# Reshaping a minibinder against a LysR-family regulator

An arginine stood out on one helix of the target, its long, charged side chain a turn away from a glutamate and a valine. The target was a LysR-family DNA-binding transcriptional regulator from Gammaproteobacteria, and the binder was a three-helix minibinder of 67 residues.

Target sequence: MNNLTQFDLKLLQVFRTVVECGGFTAAETSLNITRSTISIHIANLEQRLKLRLCHRGRQGFALTQEGQQIYNGILQLGEAQQHFSRLVASLDNQLSGELVVLSSDQLPPSRLSWLAKVIDRLAEVAPELELCLDTAPLQHIELAMLRDEAHLGLMPGYRQIDGLSYQPLFSTPIYLCCAQGHPLFERPDAEIDDALLASYPAIYPGVDIDPAGRAQLQKLTPKAKAYQFDTRLALLLSGRYLGYLPEELAKPYQQTAQGPRLRFIKPQHYQYAFRQSLVRKQNPKEQTKVQLAFELFHAMMDS

Starting binder: SRRRRRVARILERLAPRASSAVERRIRESLYGLLAVAEQLLDAGTPRSLAQAERILDVIERILDERR

Predicted structure:
Amino acid sequence: MNNLTQFDLKLLQVFRTVVECGGFTAAETSLNITRSTISIHIANLEQRLKLRLCHRGRQGFALTQEGQQIYNGILQLGEAQQHFSRLVASLDNQLSGELVVLSSDQLPPSRLSWLAKVIDRLAEVAPELELCLDTAPLQHIELAMLRDEAHLGLMPGYRQIDGLSYQPLFSTPIYLCCAQGHPLFERPDAEIDDALLASYPAIYPGVDIDPAGRAQLQKLTPKAKAYQFDTRLALLLSGRYLGYLPEELAKPYQQTAQGPRLRFIKPQHYQYAFRQSLVRKQNPKEQTKVQLAFELFHAMMDS
Amino acid sequence: SRRRRRVARILERLAPRASSAVERRIRESLYGLLAVAEQLLDAGTPRSLAQAERILDVIERILDERR
Repeated sequence: MNNLTQFDLKLLQVFRTVVECGGFTAAETSLNITRSTISIHIANLEQRLKLRLCHRGRQGFALTQEGQQIYNGILQLGEAQQHFSRLVASLDNQLSGELVVLSSDQLPPSRLSWLAKVIDRLAEVAPELELCLDTAPLQHIELAMLRDEAHLGLMPGYRQIDGLSYQPLFSTPIYLCCAQGHPLFERPDAEIDDALLASYPAIYPGVDIDPAGRAQLQKLTPKAKAYQFDTRLALLLSGRYLGYLPEELAKPYQQTAQGPRLRFIKPQHYQYAFRQSLVRKQNPKEQTKVQLAFELFHAMMDS
Repeated sequence: SRRRRRVARILERLAPRASSAVERRIRESLYGLLAVAEQLLDAGTPRSLAQAERILDVIERILDERR
């Protein structure tokens, strides 16, 4: 186990109670859950730690040597948790003021539905929050979070910096496109290869990106810079450039009343995943607010 | 107490193993939300108790919607 999660902490607390009560049955009253539920939680903990913590059977409950060491560690952890709880109790309303969430790029339509659910839940649980949702350049987001000026970032996680925590959230398929009027628009896929693509001007994001995306972009000849997908789309629709665009943003242009305006070029071959993480400062000033929002963003993600 | 009994019922609903990577991620997030709610219950002020109850409401709704 490399990192302790809230899931792990809860399972450790169940184990602590079982130890202090002297068995699974004895812990039922203290935990207000059934022995069978306790047993499942302990099994989950043992699987997470890759350790056997206790023996159970006809001879009763007993700790293993590893179980005793884990129990002692839980006691130390419990003292730290109590200090944190006292800090929370001494603070005013921690679920008020601004919640600032910055995204490095435009979200595809399917992710707007997810974000709307998150917003609804945030308004339900923390109605005093002023939600501040916006886009910003990647480096700005990183600096803003490190300075406690932003609480969460939706951004790529391939390049991680010290002081921030990155949790993969979703990926978006992204394909090479061109628009009506481009020389390749009517060209059959069978006639298109890397050499032909390199002979036409292409759009690049102007910042470093994930290795798979970099490998695809290296096949092209950069002539225009656009990181945001909406400005990239404008360059594509001019008919003068090749460029990568998320499928969902391209789709309305693949069939219009005047026929197709965009096409994908060999999409099985010229594609990569645009991967985004949910990012937060490791030790934020407003820890309860950040933790609540972080968990809601993840809990509402269906995929 | 009544709030602690809600926590216990949620723990019972979270105990079964998730059937997929997506379900496991969601359950881990629900444990995280529950931890925030418990911290607010421990703080014990009228405001923090109200905030905890709203978080517990959301956890239960997410669990209900996924059955």

All structures and binding effects here were computed, not measured. Each step made one change to the running best, initially the starting binder.

## Step 1: L33→A

Binder L33, in helix 2, rested against target E295 and L296. Introducing alanine was predicted to lower binding, so leucine stayed. The variant could not be placed reliably on the target, suggesting that leucine's nonpolar bulk helped seat the helix.

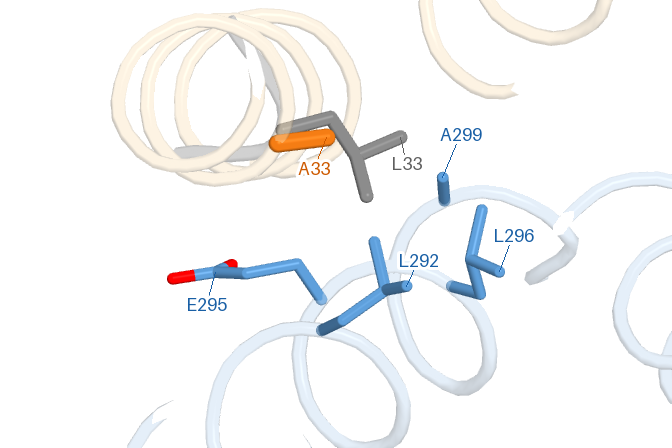
L33→A, with the old side chain in gray, the new one in orange, and target L292, E295, L296 and A299 in blue. In every panel, a dashed line is a polar contact in that particular model; only those that persist from model to model count as bonds in the text.

## Step 2: A8→N

Binder A8, in helix 1, touched target N32. In a word, the prediction for asparagine was neutral, and it was not kept. It lay against target L31 and hydrogen-bonded to its backbone, apparently an even trade.

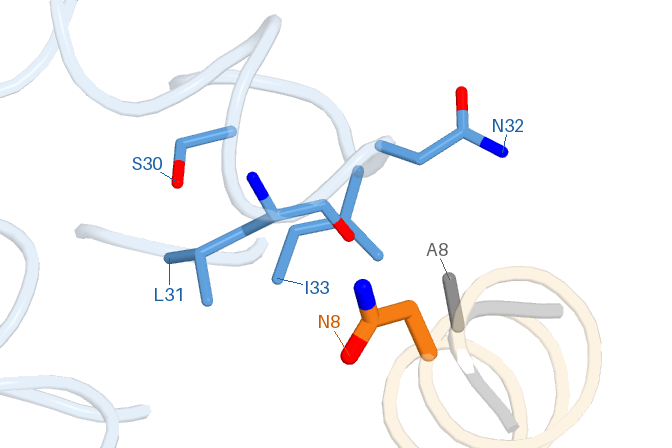
A8→N beside target L31 and N32.

## Step 3: S29→N

Binder S29, in helix 2, sat against target H298 and A299. Given asparagine, the variant was expected to fall short of the running best and was dropped. No dependable bound arrangement emerged, perhaps because the larger amide did not fit where serine had.

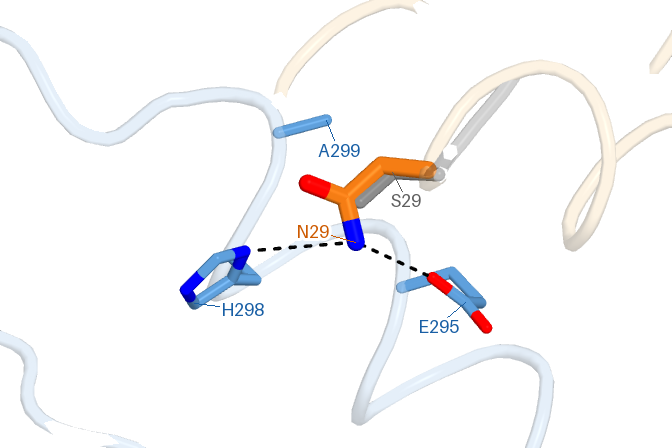
S29→N near target E295, H298 and A299.

## Step 4: R17→E

Binder R17, in a loop, grazed target N44 and Q47. With the charge reversed, the modelled complex held as before, and arginine stayed. Glutamate found no lasting partner, so this position probably contributed little.

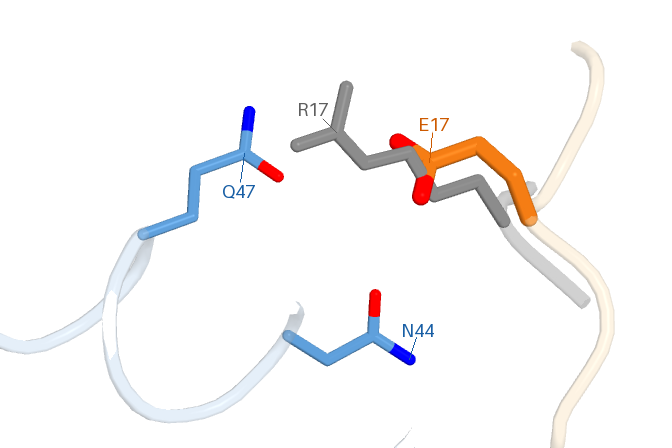
R17→E with target N44 and Q47.

## Step 5: R54→A

Binder R54, in helix 3, lay against target V125 and P127 and hydrogen-bonded to the V125 backbone. No effect on affinity was expected from alanine, which was not adopted. It still touched V125, and a new salt bridge from binder R47 to target E128 may have offset losses here and elsewhere.

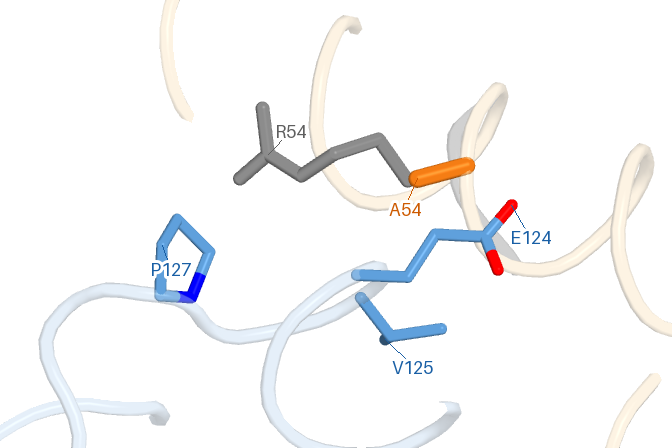
R54→A beside target V125 and P127.

## Step 6: Q51→Y

Binder Q51, in helix 3, hydrogen-bonded to target N93 and touched target L95. Introducing tyrosine was predicted to raise binding, and this became the running best. Tyrosine leaned on L95 and hydrogen-bonded to both its backbone and target E128. A ring with a polar tip plausibly suited these loops, although contacts also shifted elsewhere.

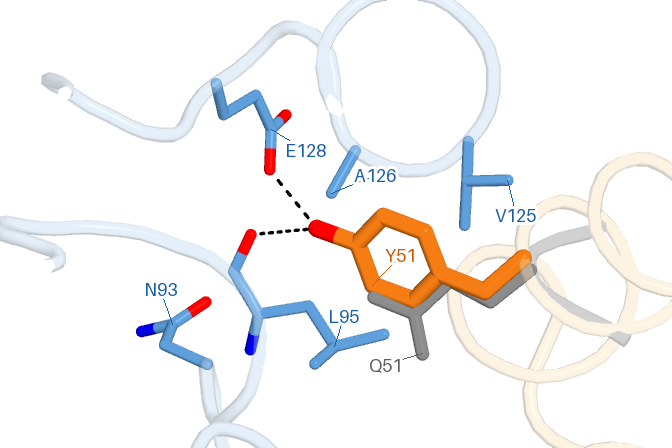
Q51→Y among target N93, L95 and E128.

## Step 7: L40→F

Binder L40, in helix 2, only just reached target L95. The computed verdict on phenylalanine, in a word, was better, and it was carried forward. The ring settled against target L95 and T288, probably filling space that leucine had left open.

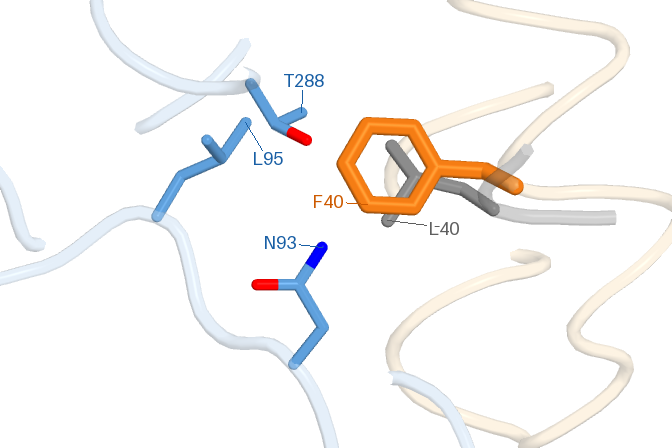
L40→F beside target L95 and T288.

## Step 8: R25→T

Binder R25, in helix 2, rested on target M301. Given threonine, the variant was expected to equal the running best, which stood. Threonine touched target H298 as well as M301, suggesting that neither arginine's length nor its charge was essential.

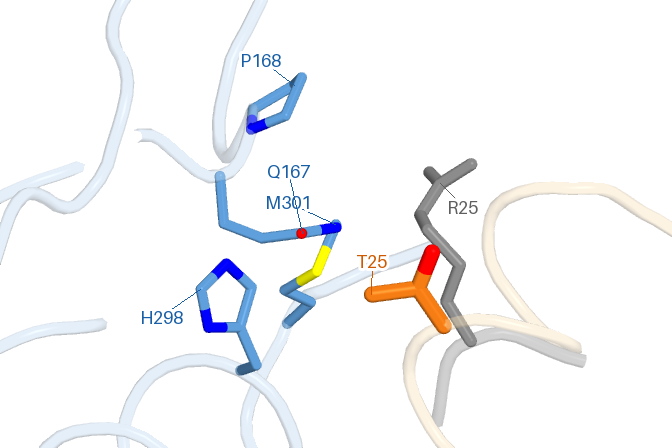
R25→T near target H298 and M301.

## Step 9: Y31→E

Binder Y31, in helix 2, lay against target F7 and H41, hydrogen-bonding to the histidine. Owing to the change to glutamate, the modelled complex strengthened, giving a new running best. Yet glutamate made no persistent contact, and binder V22 lost its hold on target S303. The contacts did not explain this gain.

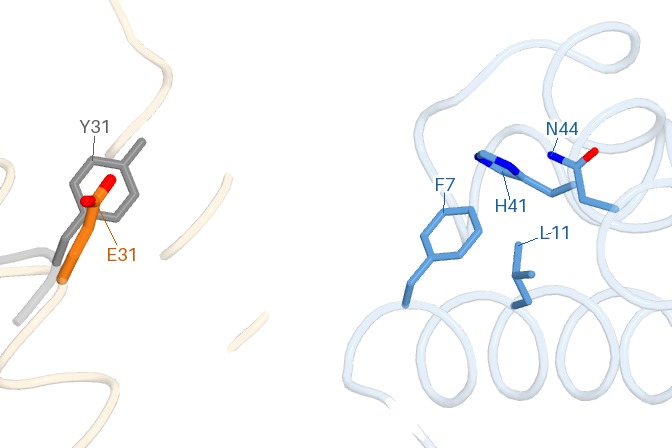
Y31→E with target F7 and H41.

## Step 10: V36→T

Binder V36, in helix 2, nestled against target Q291 and L292. The expected effect of threonine on affinity was negligible, so valine remained. Threonine merely brushed those residues and target T288, but its similar branched shape may have made it tolerable.

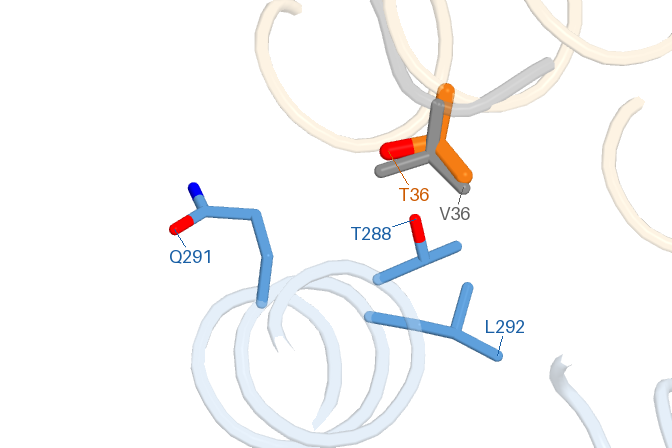
V36→T near target T288, Q291 and L292.

## Step 11: V58→R

Binder V58, in helix 3, sat among target R121, E124 and V125. Introducing arginine was predicted to lower binding sharply, and it was rejected. It formed a salt bridge with E124 but brought positive charge close to R121, while binder R54 lost its hydrogen bond to the V125 backbone. Crowding and repulsion probably outweighed the new pairing.

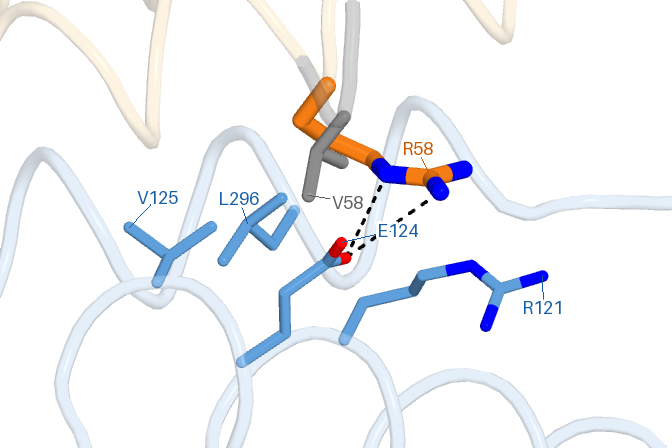
V58→R among target R121, E124 and V125.

## Step 12: A35→S

Binder A35, in helix 2, had no regular target partner by this point. Neutral best summed up the prediction for serine, and alanine stayed. Serine only skimmed target Q291, presumably too lightly to matter.

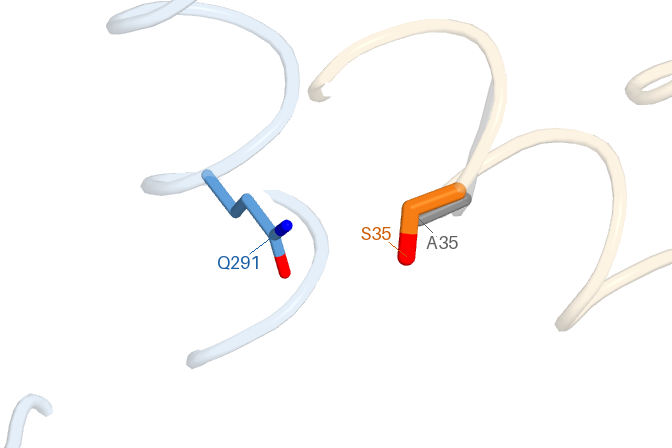
A35→S near target Q291.

## Step 13: V58→D

Binder V58 still contacted target R121, E124 and V125. Given aspartate, the variant was expected to fall far short of the running best and was discarded. Aspartate formed a salt bridge with R121 but no longer rested against E124 or V125. Since both charges fared badly, the spot likely preferred a compact nonpolar group: a salt bridge often cannot repay the cost of stripping water from a charge.

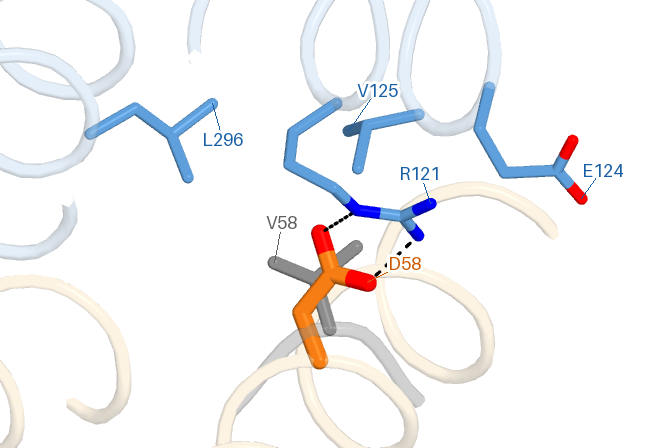
V58→D among target R121, E124 and V125.

## Step 14: Y51→F

Binder Y51 now leaned on target L95 without its earlier hydrogen bonds. Owing to the change to phenylalanine, the modelled complex weakened, so tyrosine stayed. The ring still touched L95, leaving the contacts with no clear explanation, though a polar tip may have suited the surrounding loops.

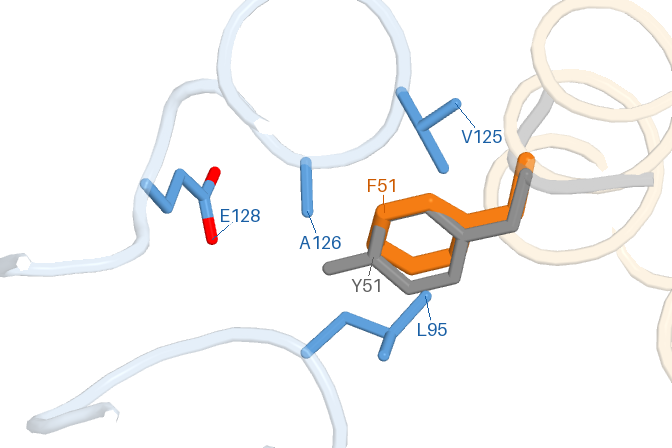
Y51→F beside target L95 and E128.

## Step 15: Y51→Q

Binder Y51, still against target L95, was returned to the original glutamine. No effect on affinity was expected, and tyrosine was retained. Glutamine touched L95 and hydrogen-bonded to the backbone of target V125. Tyrosine's earlier advantage thus seemed to depend on the rest of the binder, while the polar group it shared with glutamine might explain why phenylalanine lagged.

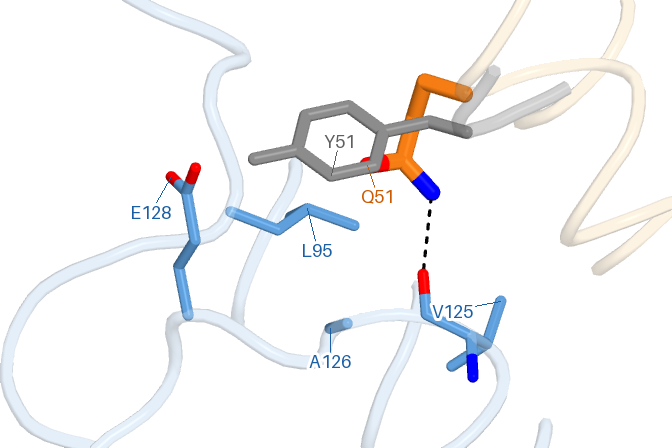
Y51→Q beside target L95 and V125.

## Step 16: V22→L

Binder V22, in helix 2, made glancing contact with target M301. Introducing leucine was predicted to leave binding intact, and valine stayed. Leucine reached target M301 and S303, but extra contact at the chain's end apparently added little.

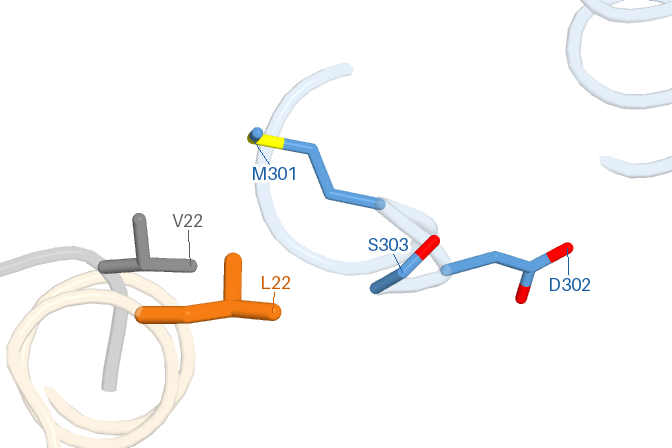
V22→L near target M301 and S303.

## Step 17: Q39→Y

Binder Q39, in helix 2, hydrogen-bonded to target T288. In a word, the computed effect of tyrosine was neutral, so glutamine remained. Tyrosine lay against target Q94 and T288 and hydrogen-bonded to Q94, seemingly exchanging one bond for a comparable one.

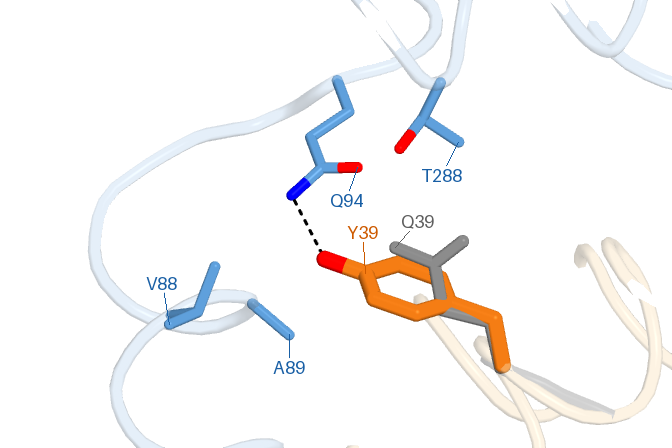
Q39→Y beside target Q94 and T288.

## The final design and what the target wanted

The best design came from step 9 and carried Q51→Y, L40→F and Y31→E. It was predicted to bind far better than the start, with a confidently modelled interface.

Final binder: SRRRRRVARILERLAPRASSAVERRIRESLEGLLAVAEQFLDAGTPRSLAYAERILDVIERILDERR

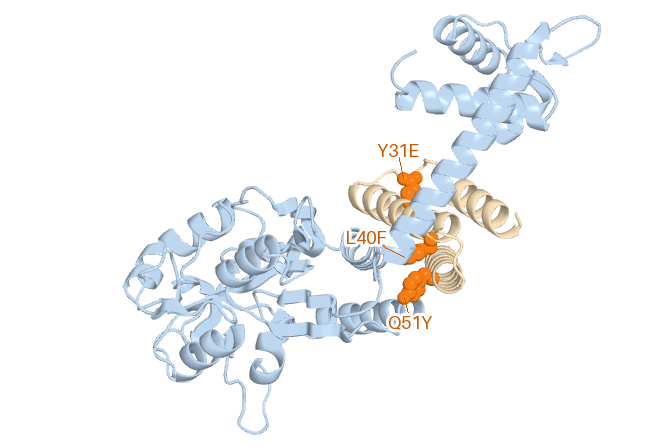
The whole final complex, with the target in pale blue, the binder in pale orange and the changed side chains as orange spheres.

The predictions favored an interface carried by binder helices 2 and 3. On helix 2, they preferred small serine at position 29 against target H298 and A299, leucine's bulk at 33 against target E295 and L296, and an aromatic ring at 40 against target L95 and T288. Glutamate outperformed tyrosine at binder position 31 for unexplained reasons.

On helix 3, they favored compact, nonpolar valine at 58 against target R121, E124 and V125, and a polar-tipped side chain at 51 beside target L95, where tyrosine and glutamine ended about level. Binder R61, E65 and R66 formed salt bridges with target E124, R121 and D302, respectively, but were never varied.

The predictions argued against either charge at binder position 58, trimming 33, enlarging 29 or removing the polar tip at 51. Added contacts at the margins brought no expected gain, and even a new salt bridge did not make up for disturbing a nonpolar fit.